An aspartate on an exposed loop is the landmark of this site on the Replication protein A 14 kDa subunit from Heteroscleromorpha. The starting nanobody surrounds it with aromatic and polar side chains, and also reaches a nearby helix and strand.

Target sequence: MDGPKTRVNFSMLPKHAGQYVCVVGKNLGVGPGGMTLSLETSDQQKMTAHFSKPQKDPLSAYVELVGKVGPDLSLQVERAVSFGSEFDLDAYNEVVQLSAQLPAIFPSSSY

Starting nanobody: EVQLVESGGGLVQAGGSLRLSCVASGITVELAAMAWYRQPPGNERDWVATIYGDFIKYADSVKGRFTVSRDNAKNTLYLQMNSLEPEDTATYYCWDVNNDIWGQGTLVTVSS

A model of the two together, with the target as the first chain:
């Protein structure tokens, strides 16, 4: 099912519970068995991302995660993409905040 | 360092009530995303409830019987459990969603 995914930071997750979202953040490390990832969001919060299979390939320092927001405000990841060793999370957070205030101008990203 | 200590568990008869406490240090409970989980004997941990700001959500199995709340002056998270049933028997844990920190748990046993 193709469709735009809303780009969010941590503070926006409650409004998207049960929905698919796109989160970009800093990779803080993969948990035991490769089943989780700790992520620092663009609004400087930490969150847990869950994979359906062990994550075997190394992810870069910055990543994009697409997944479904869980009721515990974790993310059930469908897709993870490496964004490399440098990324401007502050600028990203400003765009995310503006898109939440002005949804008619900032349509959801398809990826 | 974040630490979470649960208390208030014990033995209660079916239909009874208990209030669990989770005292936190190293975080401010008012500002944190916090959750309750439970682990029945011999089973996996199950999600029970989440609180973050005005966001509060419950598992279907406890909705209407359990209430999560905070006392910000005591930096404490609560789980009020009413109309308890034997299937509510479990070790209950609080979880700091942001830092992925768990408490040690408090055992609740509901007898029939």
């Amino acid at each position: 099912m193709d469709g735009p995914k809303t780009r969010v930071n941590f503070s926006m997750l409650p409004k998207h519970a049960g929905q698919y979202v796109c989160v970009v953040g800093k990779n803080l490390g993969v948990g035991p068995g490769g089943m989780t990832l700790s992520l620092e969001t663009s609004d400087q919060q930490k969150m847990t991302a869950h994979f359906s299979k062990p994550q075997k390939d190394p992810l870069s320092a910055y990543v994009e995660l697409v997944g479904k927001v869980g009721p515990d405000l974790s993310l059930q990841v469908e897709r993870a993409v490496s964004f490399g060793s440098e990324f401007d999370l502050d600028a990203y957070n400003e765009v995310v905040q503006l898109s939440a205030q002005l949804p008619a101008i900032f349509p959801s990203s398809s990826y | 360092e974040v630490q979470l200590v649960e208390s208030g568990g014990g033995l209660v008869q079916a239909g009874g009530s208990l209030r669990l406490s989770c005292v936190a240090s190293g975080i401010t409970v008012e500002l944190a995303a916090m959750a309750w989980y439970r682990q029945p004997p011999g089973n996996e941990r199950d999600w029970v409830a989440t609180i973050y700001g005005d966001f509060i959500k419950y598992a279907d199995s406890v909705k209407g019987r359990f209430t999560v709340s905070r006392d910000n002056a005591k930096n404490t998270l609560y789980l009020q459990m009413n109309s308890l049933e034997p299937e509510d028997t479990a070790t209950y844990y609080c979880w700091d969603v942001n830092n992925d920190i768990w408490g040690q748990g408090t055992l609740v046993t509901v007898s029939s």

All structures and effects on binding described here are computed predictions, not measurements. Residues are numbered sequentially along each chain, not by an antibody scheme.

The aspartate is the target's D72, flanked by P71 and L73. The nanobody's Y37 hydrogen bonds to D72, and its T50 and W95 rest against it. T50 also bonds to the backbone of P71, a residue met by the binder's W47 and K57. Binder residues A33, Y52 and F55 cover a nonpolar patch of target residues F10, P14, A17 and L73, while the binder's N98 hydrogen bonds to the backbone of target K46 in the strand. Every mutation is in the nanobody, and each mutant is compared with the parent, the best design so far.

A33L, in CDR1, is predicted to be damaging. The alanine's methyl group sits against the ring of target F10, and with leucine the nanobody can no longer be placed reliably. There is probably too little room for a larger side chain, and A33 stays.

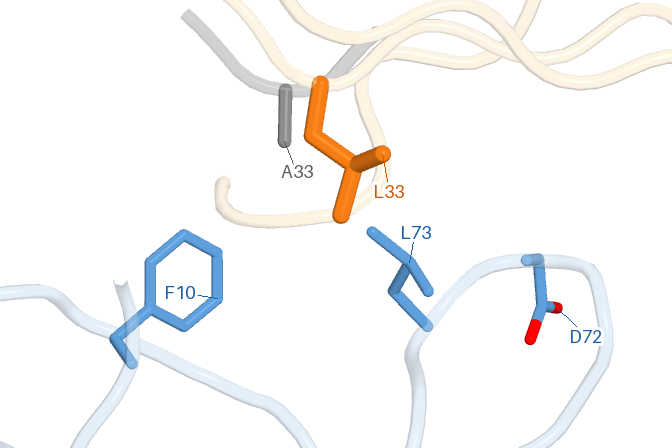
A33L is shown with target F10, D72 and L73, the old side chain in gray, the new one in orange and the target's residues in blue. These views use one predicted model apiece and draw its polar contacts as dashes; the text follows the consensus of the predictions, so the two can differ.

N99D, in CDR3, is predicted to be tolerated, with no real gain. The asparagine only grazes target K46, whereas aspartate forms a salt bridge with it, and packing increases around target D72 and T48. A surface charge pair may barely repay the cost of displacing water. The parent keeps N99.

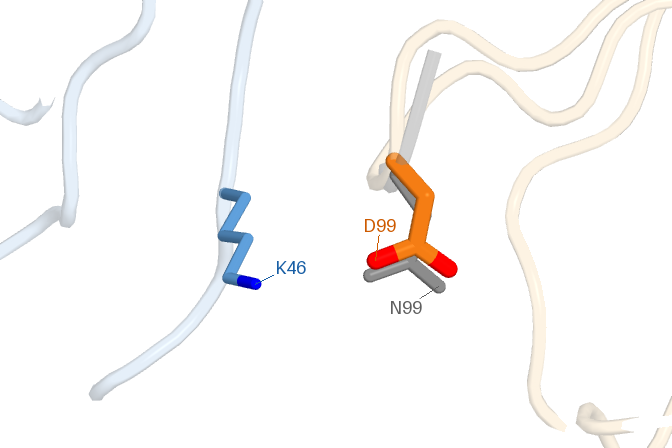
N99D is shown beside target K46.

The prediction for N98W, also in CDR3, is that it is damaging. The asparagine bonds to the backbone of target K46, and the mutant has no dependable binding mode. A bulky indole likely cannot put a polar group where the small amide does.

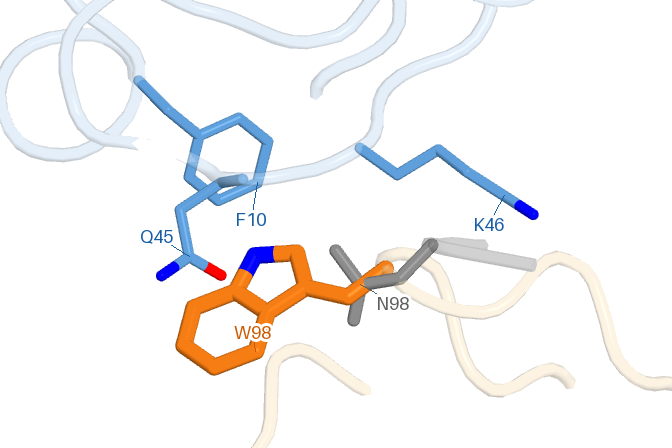
N98W is shown with target F10, Q45 and K46.

In CDR2, Y52H is predicted to be damaging. Tyrosine lies across target F10, P14 and L73, and with histidine the modelled complex becomes uncertain. The smaller, more polar ring is presumably a poorer cover for this hydrophobic patch.

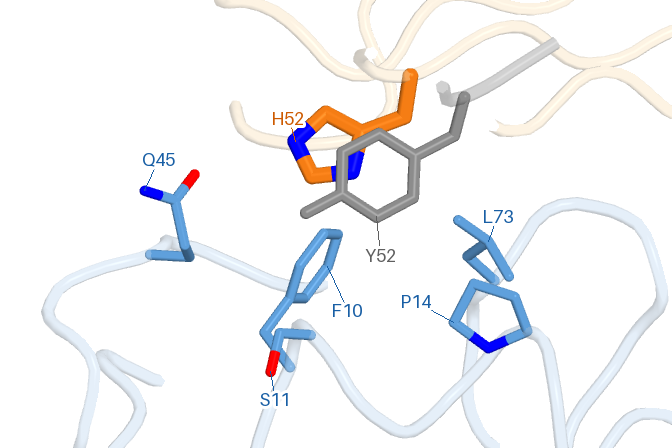
Y52H is shown among target F10, S11, P14, Q45 and L73.

V97T, in CDR3, is predicted to be advantageous. Valine brushes target K46, T48, D72 and L73, and threonine makes similarly faint contacts, trading L73 for M47. Elsewhere, binder W47 settles against target D72 and binder W95 against target T48, but both also do so in N99D without benefit, so the contacts do not fully explain the gain. A hydroxyl may suit these polar surroundings better than a methyl. This mutant becomes the parent.

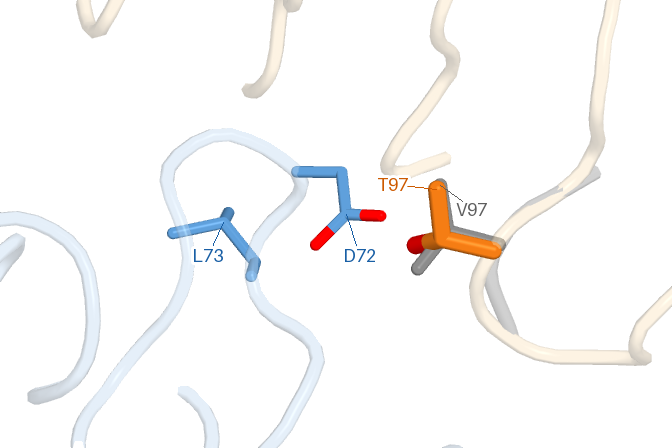
V97T is shown next to target D72 and L73.

Added to that parent, N98Q is predicted to be strongly advantageous. Glutamine preserves the hydrogen bond to the backbone of target K46, adds one to Q45, and leans on F10 and K46. Its extra methylene seems to let the same amide engage the strand while the side chain touches the helix. Binder T97 now rests on target D72 and bonds to its backbone, and binder D100 meets target T48, although binder W47 withdraws from D72. The parent now carries V97T and N98Q.

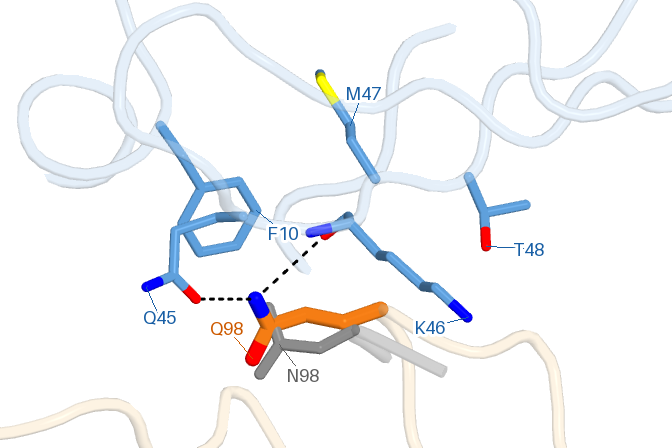
N98Q is shown with target F10, Q45, K46, M47 and T48.

T97E is predicted to be severely damaging. In the parent, T97 links strand and loop, bonding through its own backbone to target T48 and also to the backbone of target D72. The mutant yields no trustworthy complex, plausibly because glutamate is too long and brings a negative charge close to D72.

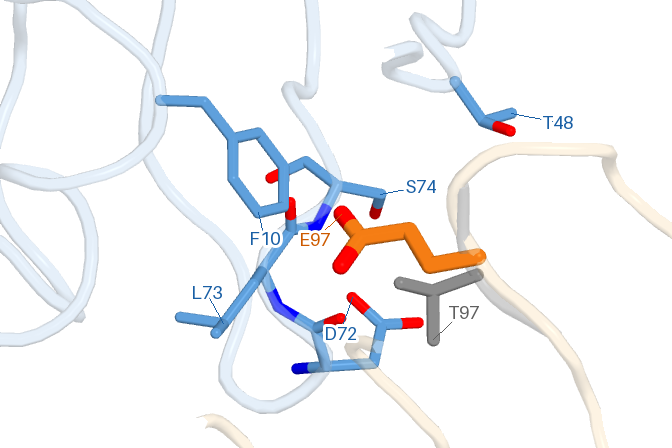
T97E is laid onto the parent's pose, with target F10, T48, D72, L73 and S74.

For Q98I, the predicted effect is highly damaging. Isoleucine has no side-chain group to replace glutamine's hydrogen bonds with target Q45 and K46, and the nanobody's placement becomes doubtful. Branching near the backbone may also fit poorly.

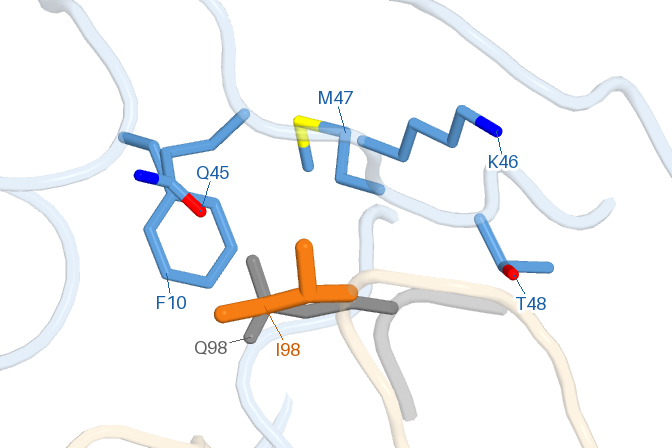
Q98I is shown with target F10, Q45, K46, M47 and T48.

Y52V is predicted to be very damaging. Valine is hydrophobic, but probably too short to span target F10, P14 and L73 as tyrosine does, and no convincing arrangement of the two proteins emerges.

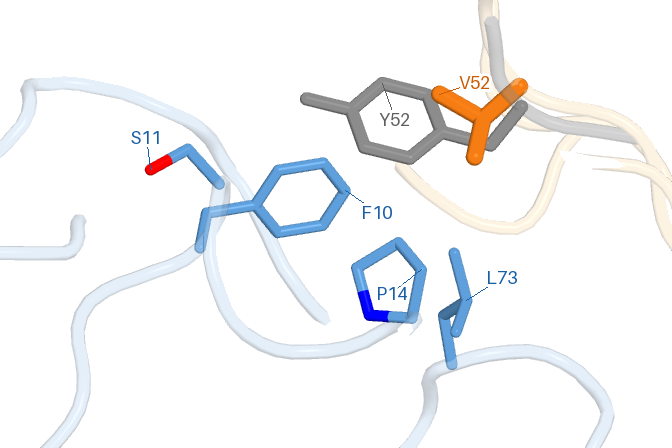
Y52V is shown against target F10, S11, P14 and L73.

At the same position, Y52R is predicted to be severely damaging. Arginine has length, but it offers a flexible, charged side chain to the nonpolar surface that the tyrosine ring covers. That mismatch may be why the binding mode is left unresolved.

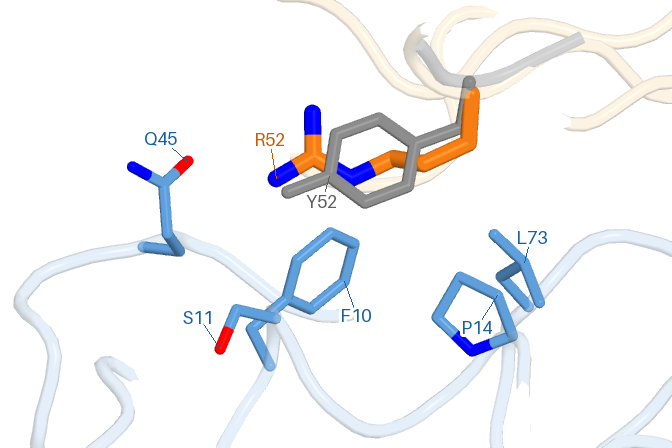
Y52R is laid onto the parent's pose, with target F10, S11, P14, Q45 and L73.

N99Q is predicted to be tolerated, leaving the design about level with the parent. The longer amide turns a glancing contact with target K46 into a hydrogen bond. As with N99D, a new polar interaction with this lysine brings no clear benefit, and the mutation is not kept.

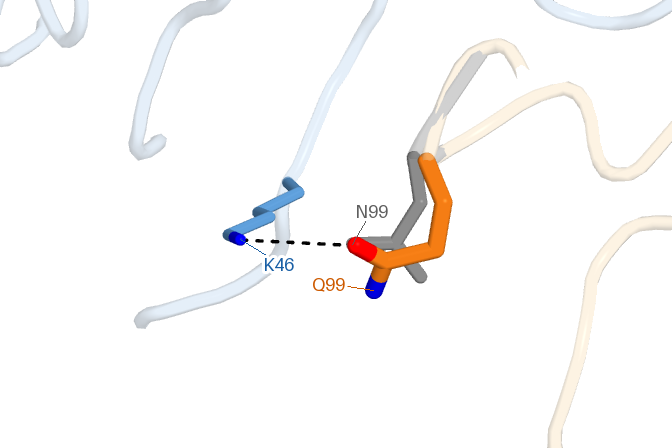
N99Q is shown beside target K46.

N99Y comes out as damaging in the prediction. The ring lies against target K46, which asparagine hardly reaches, so the contacts alone do not explain the loss. Its bulk might disturb the shape of CDR3.

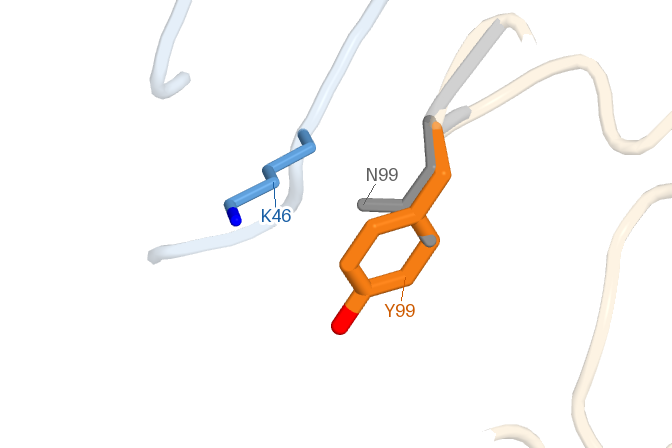
N99Y is shown beside target K46.

Q98M is predicted to be strongly damaging. Methionine has roughly glutamine's reach and still touches target F10 and K46, but the hydrogen bonds to Q45 and the K46 backbone disappear. Binder A33 also loses F10, and new contacts of binder Y37 with target D72 and binder W95 with target S74 do not compensate. The comparison suggests that position 98 needs the amide as well as the length.

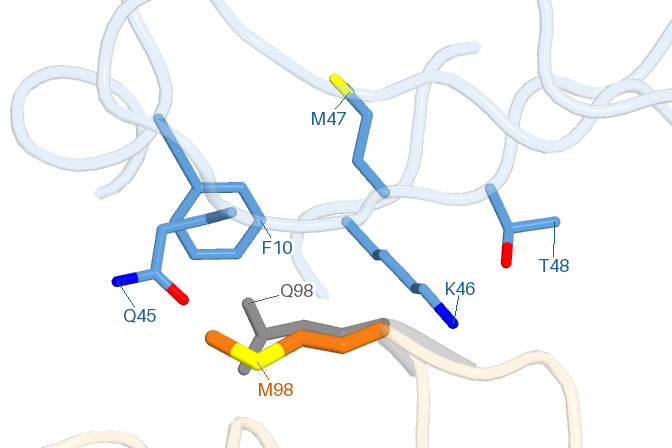
Q98M is shown with target F10, Q45, K46, M47 and T48.

At the base of CDR3, W95Y is predicted to be advantageous. Tryptophan presses on target T48 and D72, while tyrosine only skims T48, H50 and D72. Meanwhile binder Y37 closes against D72, and the backbone of binder Q98 gains a hydrogen bond to T48. The smaller ring may let its neighbours seat better, so a mutation can help while making less contact itself. W95Y joins V97T and N98Q in the parent.

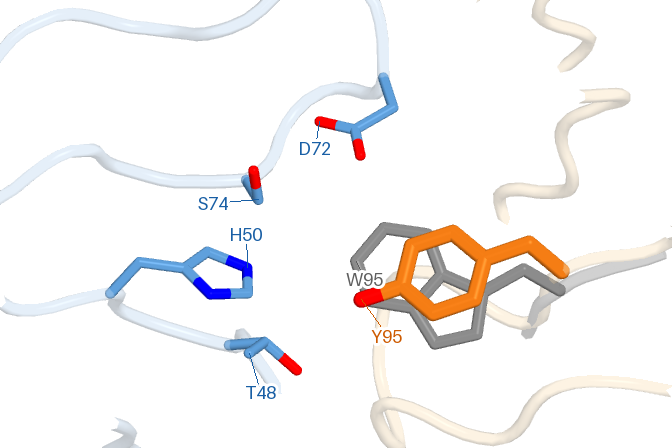
W95Y is shown with target T48, H50, D72 and S74.

A35F, in CDR1, is predicted to be highly damaging. Alanine is only just in contact with target D72, and phenylalanine makes little more of D72 or F10, yet the nanobody shifts. Binder Y37 loses both its hydrogen bond and its packing with D72, and binder T50 also pulls away from that residue. In exchange, binder W47, Y52 and F55 pick up target D72, S11 and P71, respectively. The large ring appears to wedge apart the arrangement around the aspartate.

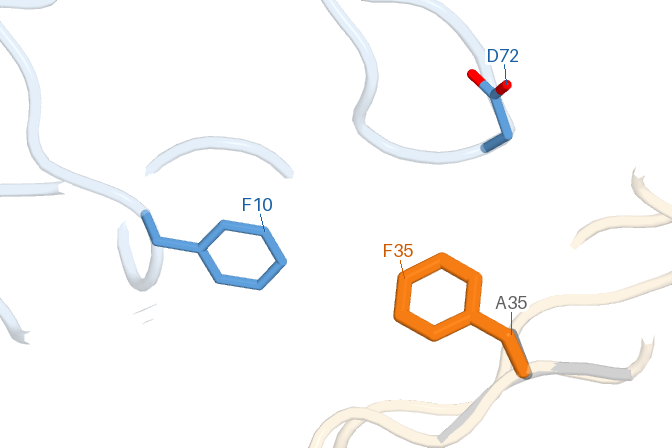
A35F is shown with target F10 and D72, the parent laid onto the mutant's pose.

Y52I is predicted to be damaging. Isoleucine retains the tyrosine's contact with target F10 but gives up P14 and L73, and binder F55 loses L73 too. A compact aliphatic group apparently cannot stand in for the broad ring.

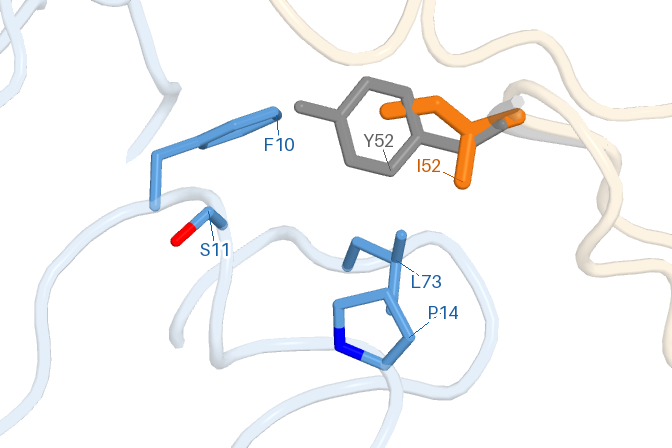
Y52I is shown against target F10, S11, P14 and L73.

D100N, in CDR3, is predicted to be tolerated and essentially neutral. Both side chains rest on target T48, which suggests that the charge matters little here. The parent keeps D100.

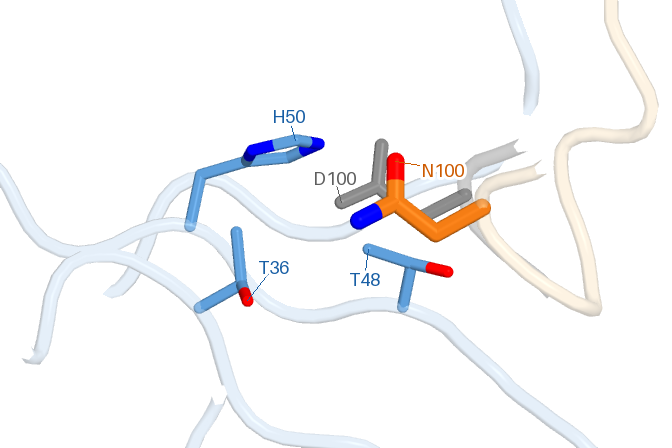
D100N is shown with target T36, T48 and H50.

The best design overall carries V97T, N98Q and W95Y. It is predicted to bind far better than the starting nanobody, and its interface is modelled with confidence.

Final nanobody: EVQLVESGGGLVQAGGSLRLSCVASGITVELAAMAWYRQPPGNERDWVATIYGDFIKYADSVKGRFTVSRDNAKNTLYLQMNSLEPEDTATYYCYDTQNDIWGQGTLVTVSS

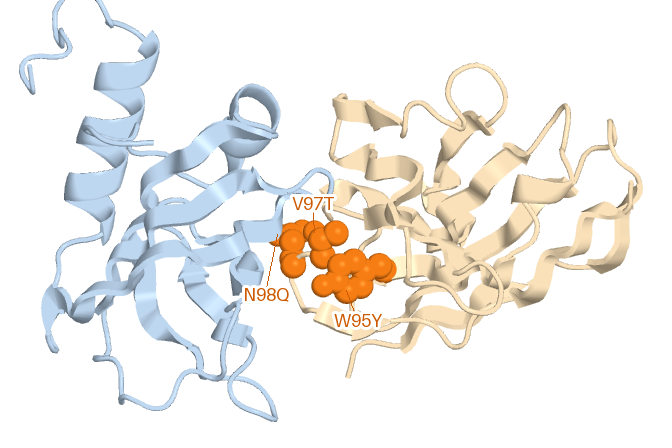
The final complex is shown with the target in pale blue, the binder in pale orange and the side chains of W95Y, V97T and N98Q as orange spheres.

The predictions favor a binder that holds the target's loop, strand and helix together. At the loop, they favor binder Y37 hydrogen bonded to target D72, with binder T50 and W47 engaging target P71, and a small polar threonine at binder position 97 linking D72 to target T48. At the strand, glutamine at binder position 98 brings the largest gain, bonding to target Q45, K46 and T48 while touching F10. Over the nonpolar patch of target F10, P14 and L73, the preference is for tyrosine at binder position 52, accompanied by F55 and a small A33. At binder position 95, tyrosine is favored over tryptophan.

On the binder, the predictions argue against bulk at 33 and 35, glutamate at 97, hydrophobic replacements at 98, and smaller or charged side chains at 52. Position 99 accepts aspartate or glutamine but fares worse with tyrosine, and position 100 accepts asparagine, though none of these polar swaps is expected to improve binding.